How does a protein grip a surface where oily and aromatic side chains lie next to acidic ones? It has to shield the first kind from water without leaving the charges stranded. That was the problem for a nanobody directed at a largely helical site on a DUF4913 domain-containing protein from Actinomycetes. The structures and binding effects described here, however reasonable they look, were all computed rather than measured.

The target sequence: MGALMSGTEEAAEQPEFYFADVFVFVSDYLAQVIRRRVNGSSATWCPRWWEHPEAGARLSALWLAWEHLRQDPALGMSTWWLHHADPHLRVLMDADSGPFAACSPKDGHTAYPFDPLPVDPRPE

The starting nanobody: QVQLVESGGALVQPGGSLRLSCAASGFIESIRLNRWYRQAPGKEREWVAGIFRSYGRTSYEDSVEGRFTISRDDARNTVYLQMNSLKPEDTAVYYCAADKITRGAPFFTYWGQGTQVTVSS

The predicted pose of the binder on its target:
């Protein structure tokens, strides 16, 4: 390991995200790279995915995992697809039980009349 | 941690115009999407317009497109909704919402208190 040039201390540089936020990540990368049948039958998608809280949370996690894993040129993207993208997308795009079940690419976002998961009052 | 305050709601005649403001304070640097919603009496809250921080892209609900314009003034940390050609069916409480995205943090939405817009002859 060579010494730093001229003995100058180099300030640690904070890593910058490749995508500015999850919205850019989805629009400029995820939506462009995923080209598969999403016709509202066995798989579906919502063009206003951010209107679904679970989708917001999952896609934000997926984006941050992408930003971390892209730094490993050998296994990063393979790990990201197999361990992060596939499981999240399987849940999100499930036309029967996923958060986009009432939406489709063709018909767009259908207002999601949802209740939060029920939680009994805490015992006193 | 983020506070949103709407203003500009008023009583206006059909065909009139109003400009709503949504001023943000607190830890606002992580706000990446701003939206307007409205809720008429006895109806569910519905989305009206949104503006993304990146690229300044905007989107609108079909019934307001062409009449309403969402914009952002970053220097004042304020989002506006310019409403033109107002109709009685635009009568509602208007809410602004802001979506916070931070590194490693969950996706959060903050809401303002609402401002009343009434369009009547």
């Amino acid at each position: 390991m060579g010494a730093l040039m001229s003995g100058t201390e180099e300030a640690a540089e904070q890593p910058e995200f490749y995508f500015a936020d999850v919205f850019v990540f989805v629009s400029d990368y995820l939506a462009q790279v995923i080209r598969r049948r999403v016709n509202g039958s066995s798989a579906t998608w919502c063009p206003r995915w951010w209107e679904h809280p679970e989708a917001g949370a999952r896609l934000s996690a997926l984006w941050l995992a992408w930003e971390h894993l892209r730094q490993d040129p050998a296994l990063g993207m393979s790990t990201w697809w197999l361990h992060h993208a596939d499981p999240h997308l399987r849940v999100l795009m499930d036309a029967d039980s996923g958060p986009f079940a009432a939406c489709s690419p063709k018909d767009g976002h259908t207002a999601y009349p949802f209740d939060p998961l029920p939680v009994d009052p805490r015992p006193e | 941690q983020v506070q949103l305050v709407e203003s500009g709601g008023a009583l206006v005649q059909p065909g009139g115009s109003l400009r709503l403001s949504c001023a943000a304070s607190g830890f606002i640097e992580s706000i990446r999407l701003n939206r307007w919603y409205r809720q008429a009496p006895g109806k569910e809250r519905e989305w009206v317009a949104g503006i993304f921080r990146s690229y300044g892209r905007t989107s609108y609900e079909d019934s307001v497109e062409g009449r309403f314009t969402i914009s952002r003034d970053d220097a004042r940390n304020t989002v506006y909704l310019q409403m033109n050609s107002l109709k009685p069916e635009d009568t509602a409480v208007y809410y602004c919402a802001a979506d916070k995205i931070t590194r490693g943090a969950p996706f959060f939405t903050y809401w303002g208190q609402g401002t009343q817009v009434t369009v009547s002859s």

Numbering runs sequentially along each chain, not by an antibody scheme. Every replacement was made in the best nanobody so far, the parent sequence.

The first design combined Arg32→Gly in CDR1 with Ala105→Gly and Pro106→Gly in CDR3. The starting nanobody had no reliable pose from which to read contacts. The new design was predicted to bind far better and became the parent sequence. Gly32 grazed target Asp21 and Phe23, and the other two glycines lay lightly against the helix bearing target Ser60. Less bulk or a freer backbone may have let the loops settle, though no single replacement could be credited.

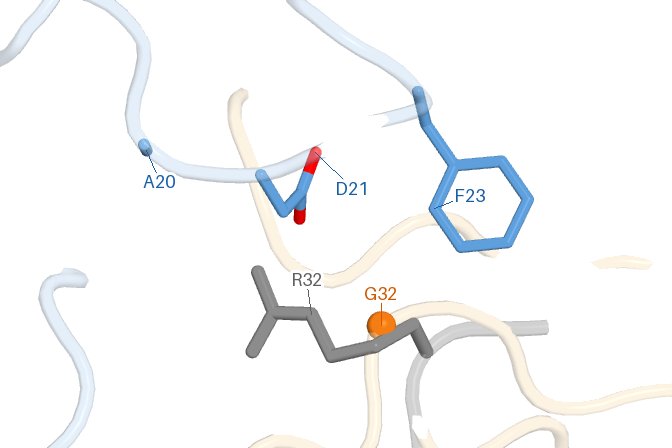
Arg32→Gly, with the old side chain gray, the new residue orange, and target Ala20, Asp21 and Phe23 blue. These views use one predicted model apiece and draw its polar contacts as dashes; the text counts only contacts that most of the models share.

Next came Arg35→Gln, Tyr55→Lys and Arg57→Tyr. Arg35 had packed against target Trp50 and paired with Glu51; Tyr55 had met target Val24 and hydrogen-bonded to Asp28; Arg57 had brushed target Ser27. This design was predicted to bind worse. Gln35 hydrogen-bonded to Trp50, Lys55 kept Val24 and paired with Asp28, and Tyr57 found no partner. Losing the Glu51 salt bridge, and a hydrogen bond from binder Ser54 to target Asp21, perhaps outweighed the gains.

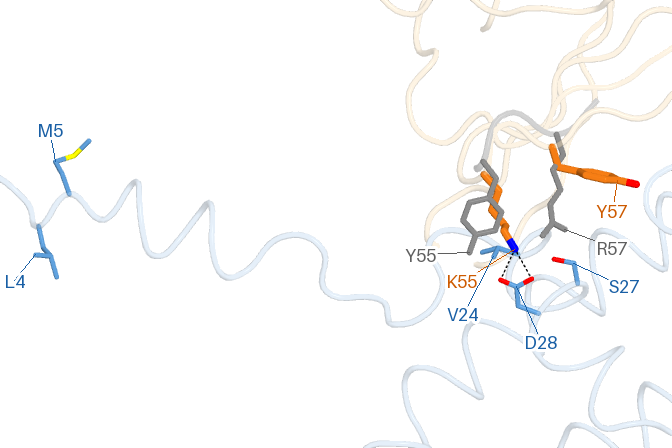
Tyr55→Lys and Arg57→Tyr near target Val24, Ser27 and Asp28.

Leu33→Ile altered a CDR1 residue resting on target Phe23 and Trp50. It was predicted to destabilize the complex severely, and no dependable pose remained. Isoleucine is as large and oily as leucine but branches nearer the backbone, so shape probably mattered here.

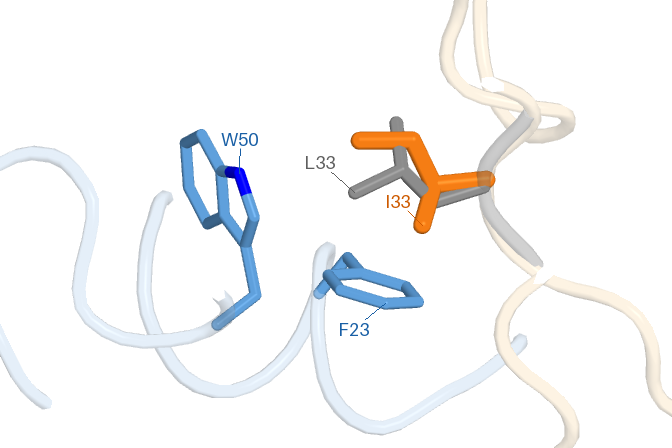
Leu33→Ile, laid onto the parent's pose, with target Phe23 and Trp50.

Gly32→Asn was paired with Tyr55→Phe. The glycine had skimmed target Asp21 and Phe23, while the tyrosine had engaged target Val24 and Asp28. Predicted binding was far worse, with no convincing placement. Phenylalanine lacks the hydrogen-bonding hydroxyl, and asparagine may have crowded CDR1; either could have contributed.

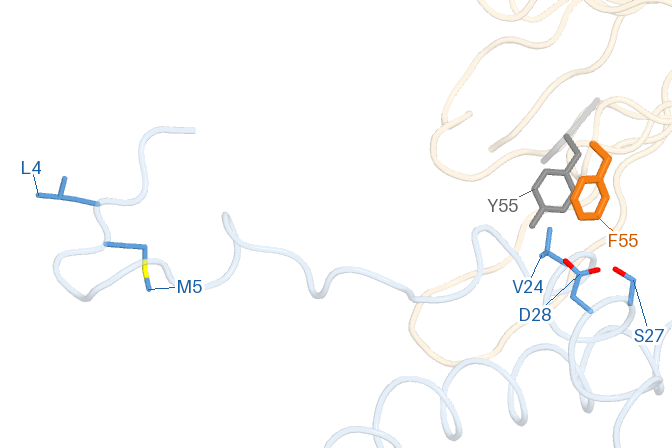
Tyr55→Phe beside target Val24, Ser27 and Asp28.

In CDR3, Ile101→Leu changed a residue lying against target Val22 and Phe23, and Arg103→Leu one that just reached target Leu64. Together they were predicted to bind much worse, and the nanobody lost its defined pose. Altered branching or the missing charge might have been responsible.

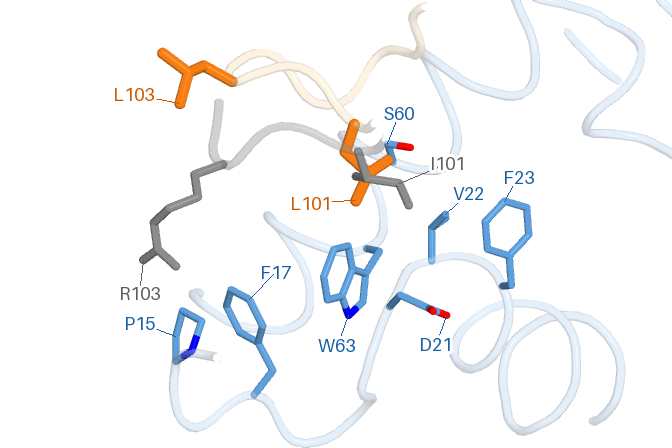
Ile101→Leu and Arg103→Leu, laid onto the parent's pose, near target Val22, Phe23, Ser60 and Trp63.

Another design carried Gly32→Ala, Arg53→Lys and Tyr55→Arg. Gly32 had grazed target Asp21 and Phe23, Arg53 had no lasting contact, and Tyr55 had touched target Val24 and Asp28. Predicted binding was essentially unchanged, so the parent sequence stayed. Ala32 leaned on Phe23, Lys53 remained free, and Arg55 formed a salt bridge with Asp28. Gains and costs may have cancelled.

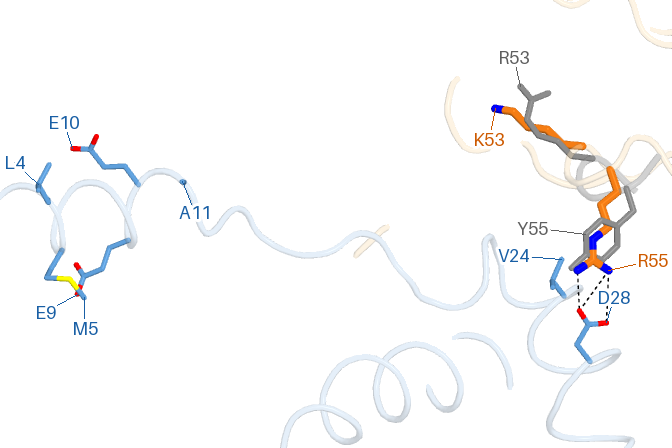
Tyr55→Arg and Arg53→Lys with target Glu10, Val24 and Asp28.

Tyr55→Arg was then made alone, at the CDR2 position that met target Val24 and hydrogen-bonded to Asp28. It was predicted to stabilize the complex and was carried forward. The new salt bridge to Asp28 apparently repaid the loss of both the Val24 packing and binder Ser54's hydrogen bond to target Asp21. By comparison, the previous design's other two replacements together seemed to carry a cost.

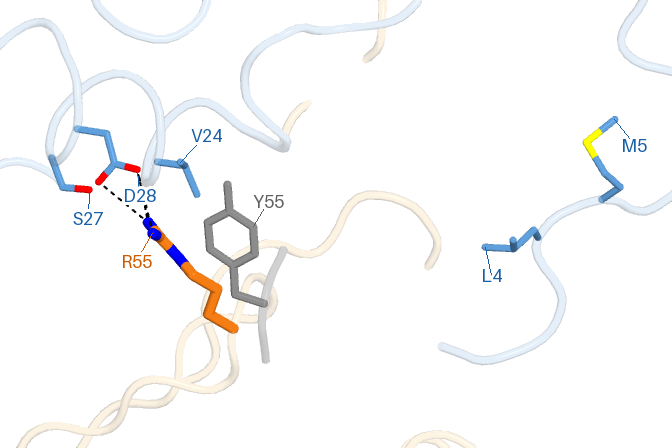
Tyr55→Arg beside target Val24, Ser27 and Asp28.

Leu33→Ile returned with Arg35→Leu. Both old residues had rested on target Trp50, with Leu33 also meeting target Phe23 and Arg35 pairing with target Glu51. The design was predicted to bind far worse and could not be placed reliably. Ile33 alone had done as much in an earlier parent, so this revealed little about Leu35.

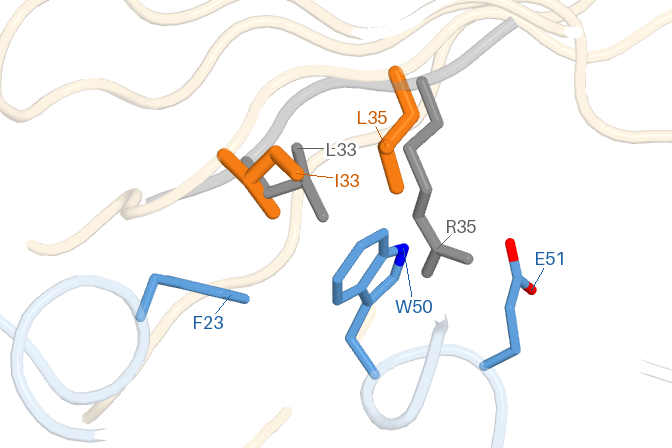
Leu33→Ile and Arg35→Leu with target Phe23, Trp50 and Glu51.

Arg35→Lys and Ile101→Val trimmed two side chains, the first touching target Trp50 and Glu51, the second target Val22 and Phe23. The pair was predicted to bind better, and both entered the parent sequence. Lys35 left Trp50 but kept the salt bridge, while Val101 nestled against target Val22, Ser60 and Trp63. The smaller branched residue may have fitted better there, though neither replacement was tested alone.

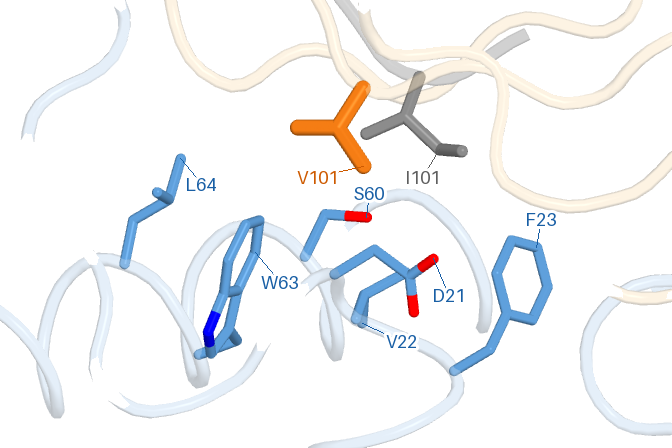
Ile101→Val among target Val22, Phe23, Ser60 and Trp63.

Lys35→Arg, Ser54→His and Thr109→Glu followed. Lys35 had paired with target Glu51, Ser54 had skirted target Ala20 and Val24, and Thr109 had no regular partner. The combination was predicted to destabilize the complex. Yet Arg35 regained target Trp50, His54 pressed on target Ala20, Asp21 and Val24, and binder Arg55 also reached Val24. Glu109, however, sat near the negative Glu51, and repulsion may have offset the added packing.

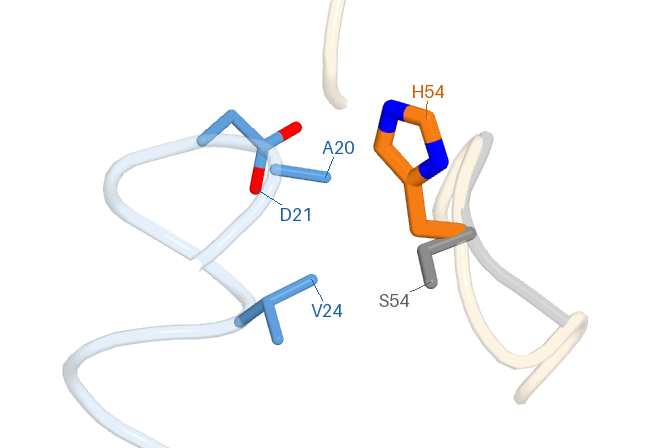
Ser54→His beside target Ala20, Asp21 and Val24.

Phe107→Arg replaced a CDR3 ring set among target Val22, Phe23, Trp50, Gly56 and Ser60. Predicted binding became far worse, and no credible pose emerged. This mostly nonpolar patch probably could not compensate a charged group for the water it would have to shed.

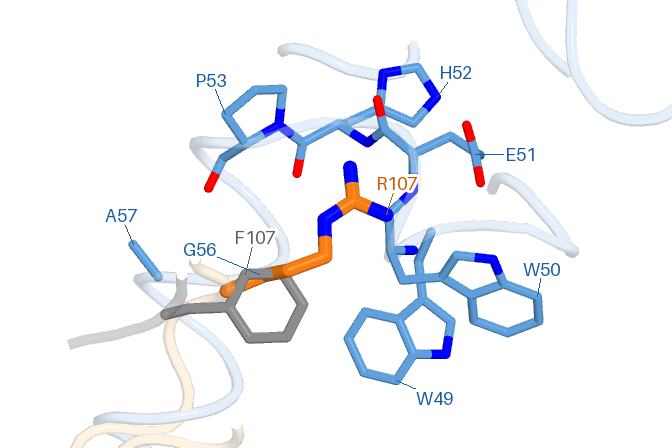
Phe107→Arg, laid onto the parent's pose, near target Trp49, Trp50 and Gly56.

Lys35→Arg and Thr109→Glu were also combined with Gly104→Thr. Of the old residues, only Lys35 had a steady partner, target Glu51. This design was predicted to bind worse. Arg35 added target Trp50, Thr104 grazed target Leu64, binder Arg103 reached target Phe17, and binder Val101 exchanged target Ser60 for Phe23. Glu109 made no lasting contact, and the contacts did not clearly explain the decline.

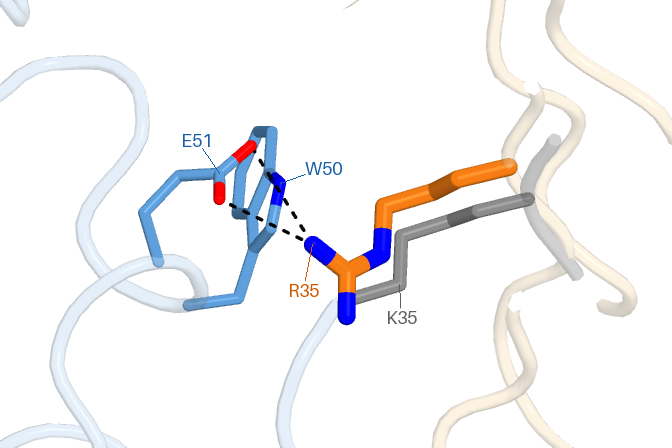
Lys35→Arg with target Trp50 and Glu51.

Lys35→Arg with Asp99→Asn changed the partner of target Glu51 and a residue lying against target Phe23. The complex was predicted to be less stable. Arg35 kept its salt bridge and added target Trp50, and binder Phe107 gained target Trp49, but Asn99 only brushed Phe23 and Trp50. Looser packing at 99 was one possible cause; a preference for lysine at 35 was another.

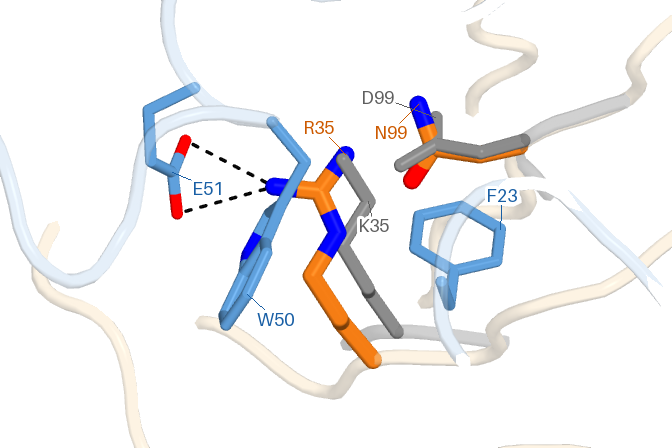
Lys35→Arg and Asp99→Asn near target Phe23, Trp50 and Glu51.

Gly32→His, Ser54→Tyr and Val101→Gln enlarged three residues. Gly32 had skimmed target Asp21 and Phe23, Ser54 had skirted target Ala20 and Val24, and Val101 had sat against target Val22, Ser60 and Trp63. The design was predicted to bind much worse, without a settled pose. Crowding, or a polar amide on an oily surface, could have explained it.

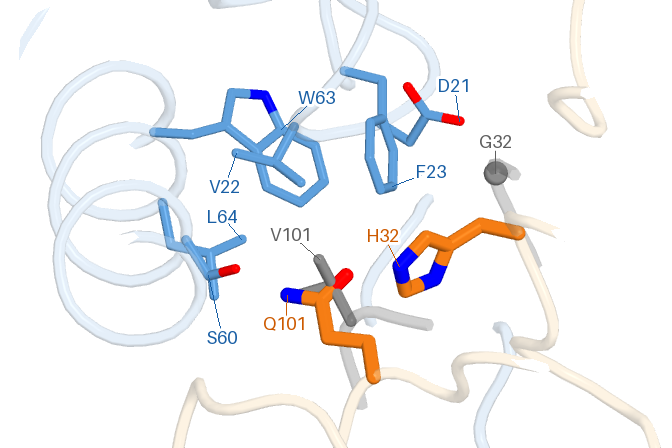
Val101→Gln and Gly32→His with target Asp21, Val22, Phe23 and Trp63.

Lys35→Arg, Arg55→Tyr and Phe107→Trp changed the partners of target Glu51 and Asp28, and the ring that reached from target Val22 to Trp50 and Ser60. They were predicted to destabilize the complex greatly. Arg35 held Glu51, but Tyr55 traded the salt bridge for target Val24. Trp107 left Val22 and Ser60 for target Trp49 and Ala57, while binder Val101 and Tyr37 lost their packing against Val22 and Glu51, respectively. The larger ring may have shifted the interface, compounding the lost charge pair.

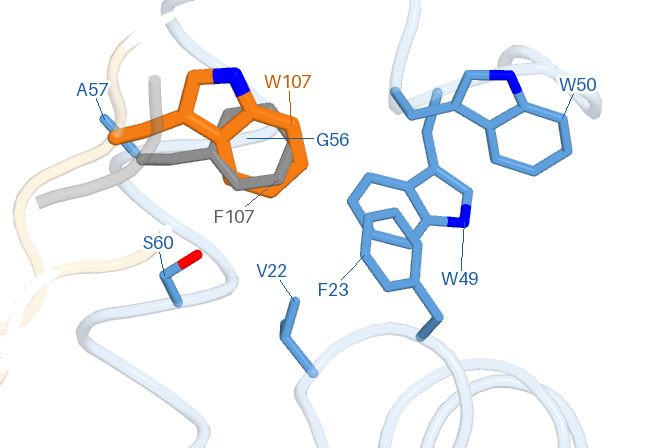
Phe107→Trp among target Val22, Phe23, Trp49, Trp50 and Ser60.

Gly32→Ala came with Asp99→Gly and Thr102→Val. Gly32 had grazed target Asp21 and Phe23, Asp99 had rested on that same ring, and Thr102 had no steady contact. Predicted binding was far worse. Ala32 packed more closely, Val102 brushed target Leu64, and binder Ser54 regained its hydrogen bond to Asp21. But Gly99 lost touch with the target, and binder Tyr37 stopped packing against target Glu51. Removing the side chain at 99 may have loosened CDR3.

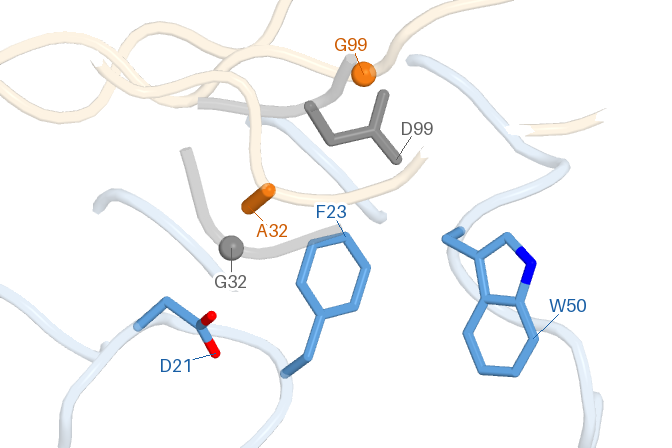
Gly32→Ala and Asp99→Gly near target Asp21, Phe23 and Trp50.

The best design overall therefore carried Arg32→Gly, Arg35→Lys, Tyr55→Arg, Ile101→Val, Ala105→Gly and Pro106→Gly. It was predicted to bind far better than the start, through a confidently modelled interface.

Its sequence: QVQLVESGGALVQPGGSLRLSCAASGFIESIGLNKWYRQAPGKEREWVAGIFRSRGRTSYEDSVEGRFTISRDDARNTVYLQMNSLKPEDTAVYYCAADKVTRGGGFFTYWGQGTQVTVSS

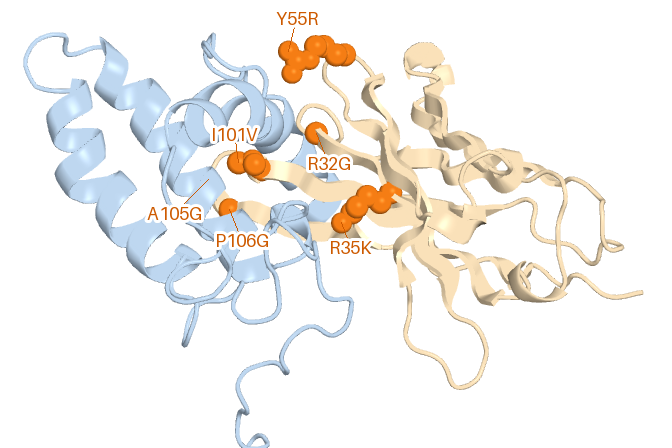
The final complex, with the target pale blue, the binder pale orange, and side chains differing from the start as orange spheres.

So what did this target want? The predictions favored a closely fitted cover for target Val22, Phe23 and Trp50, built from binder Leu33, Phe52, Val101 and Phe107, with Asp99 retained beside the target's Phe23. Around it they favored positive charges: lysine at binder position 35 for target Glu51, and arginine at 55 for target Asp28. The binder's framework residues Tyr37, Glu44 and Trp47 added contacts with target Glu51, Tyr112 and Arg48, respectively, and glycines at binder positions 32, 105 and 106 were favored as a group.

The predictions argued most directly against isoleucine at 33 and arginine at 107. Less certainly, because the replacements came in combinations, they disfavored bulk at 32, glycine or asparagine at 99, leucine or glutamine at 101, tryptophan at 107 and an acid at 109. Matching shape and charge appeared to matter more than simply adding contacts.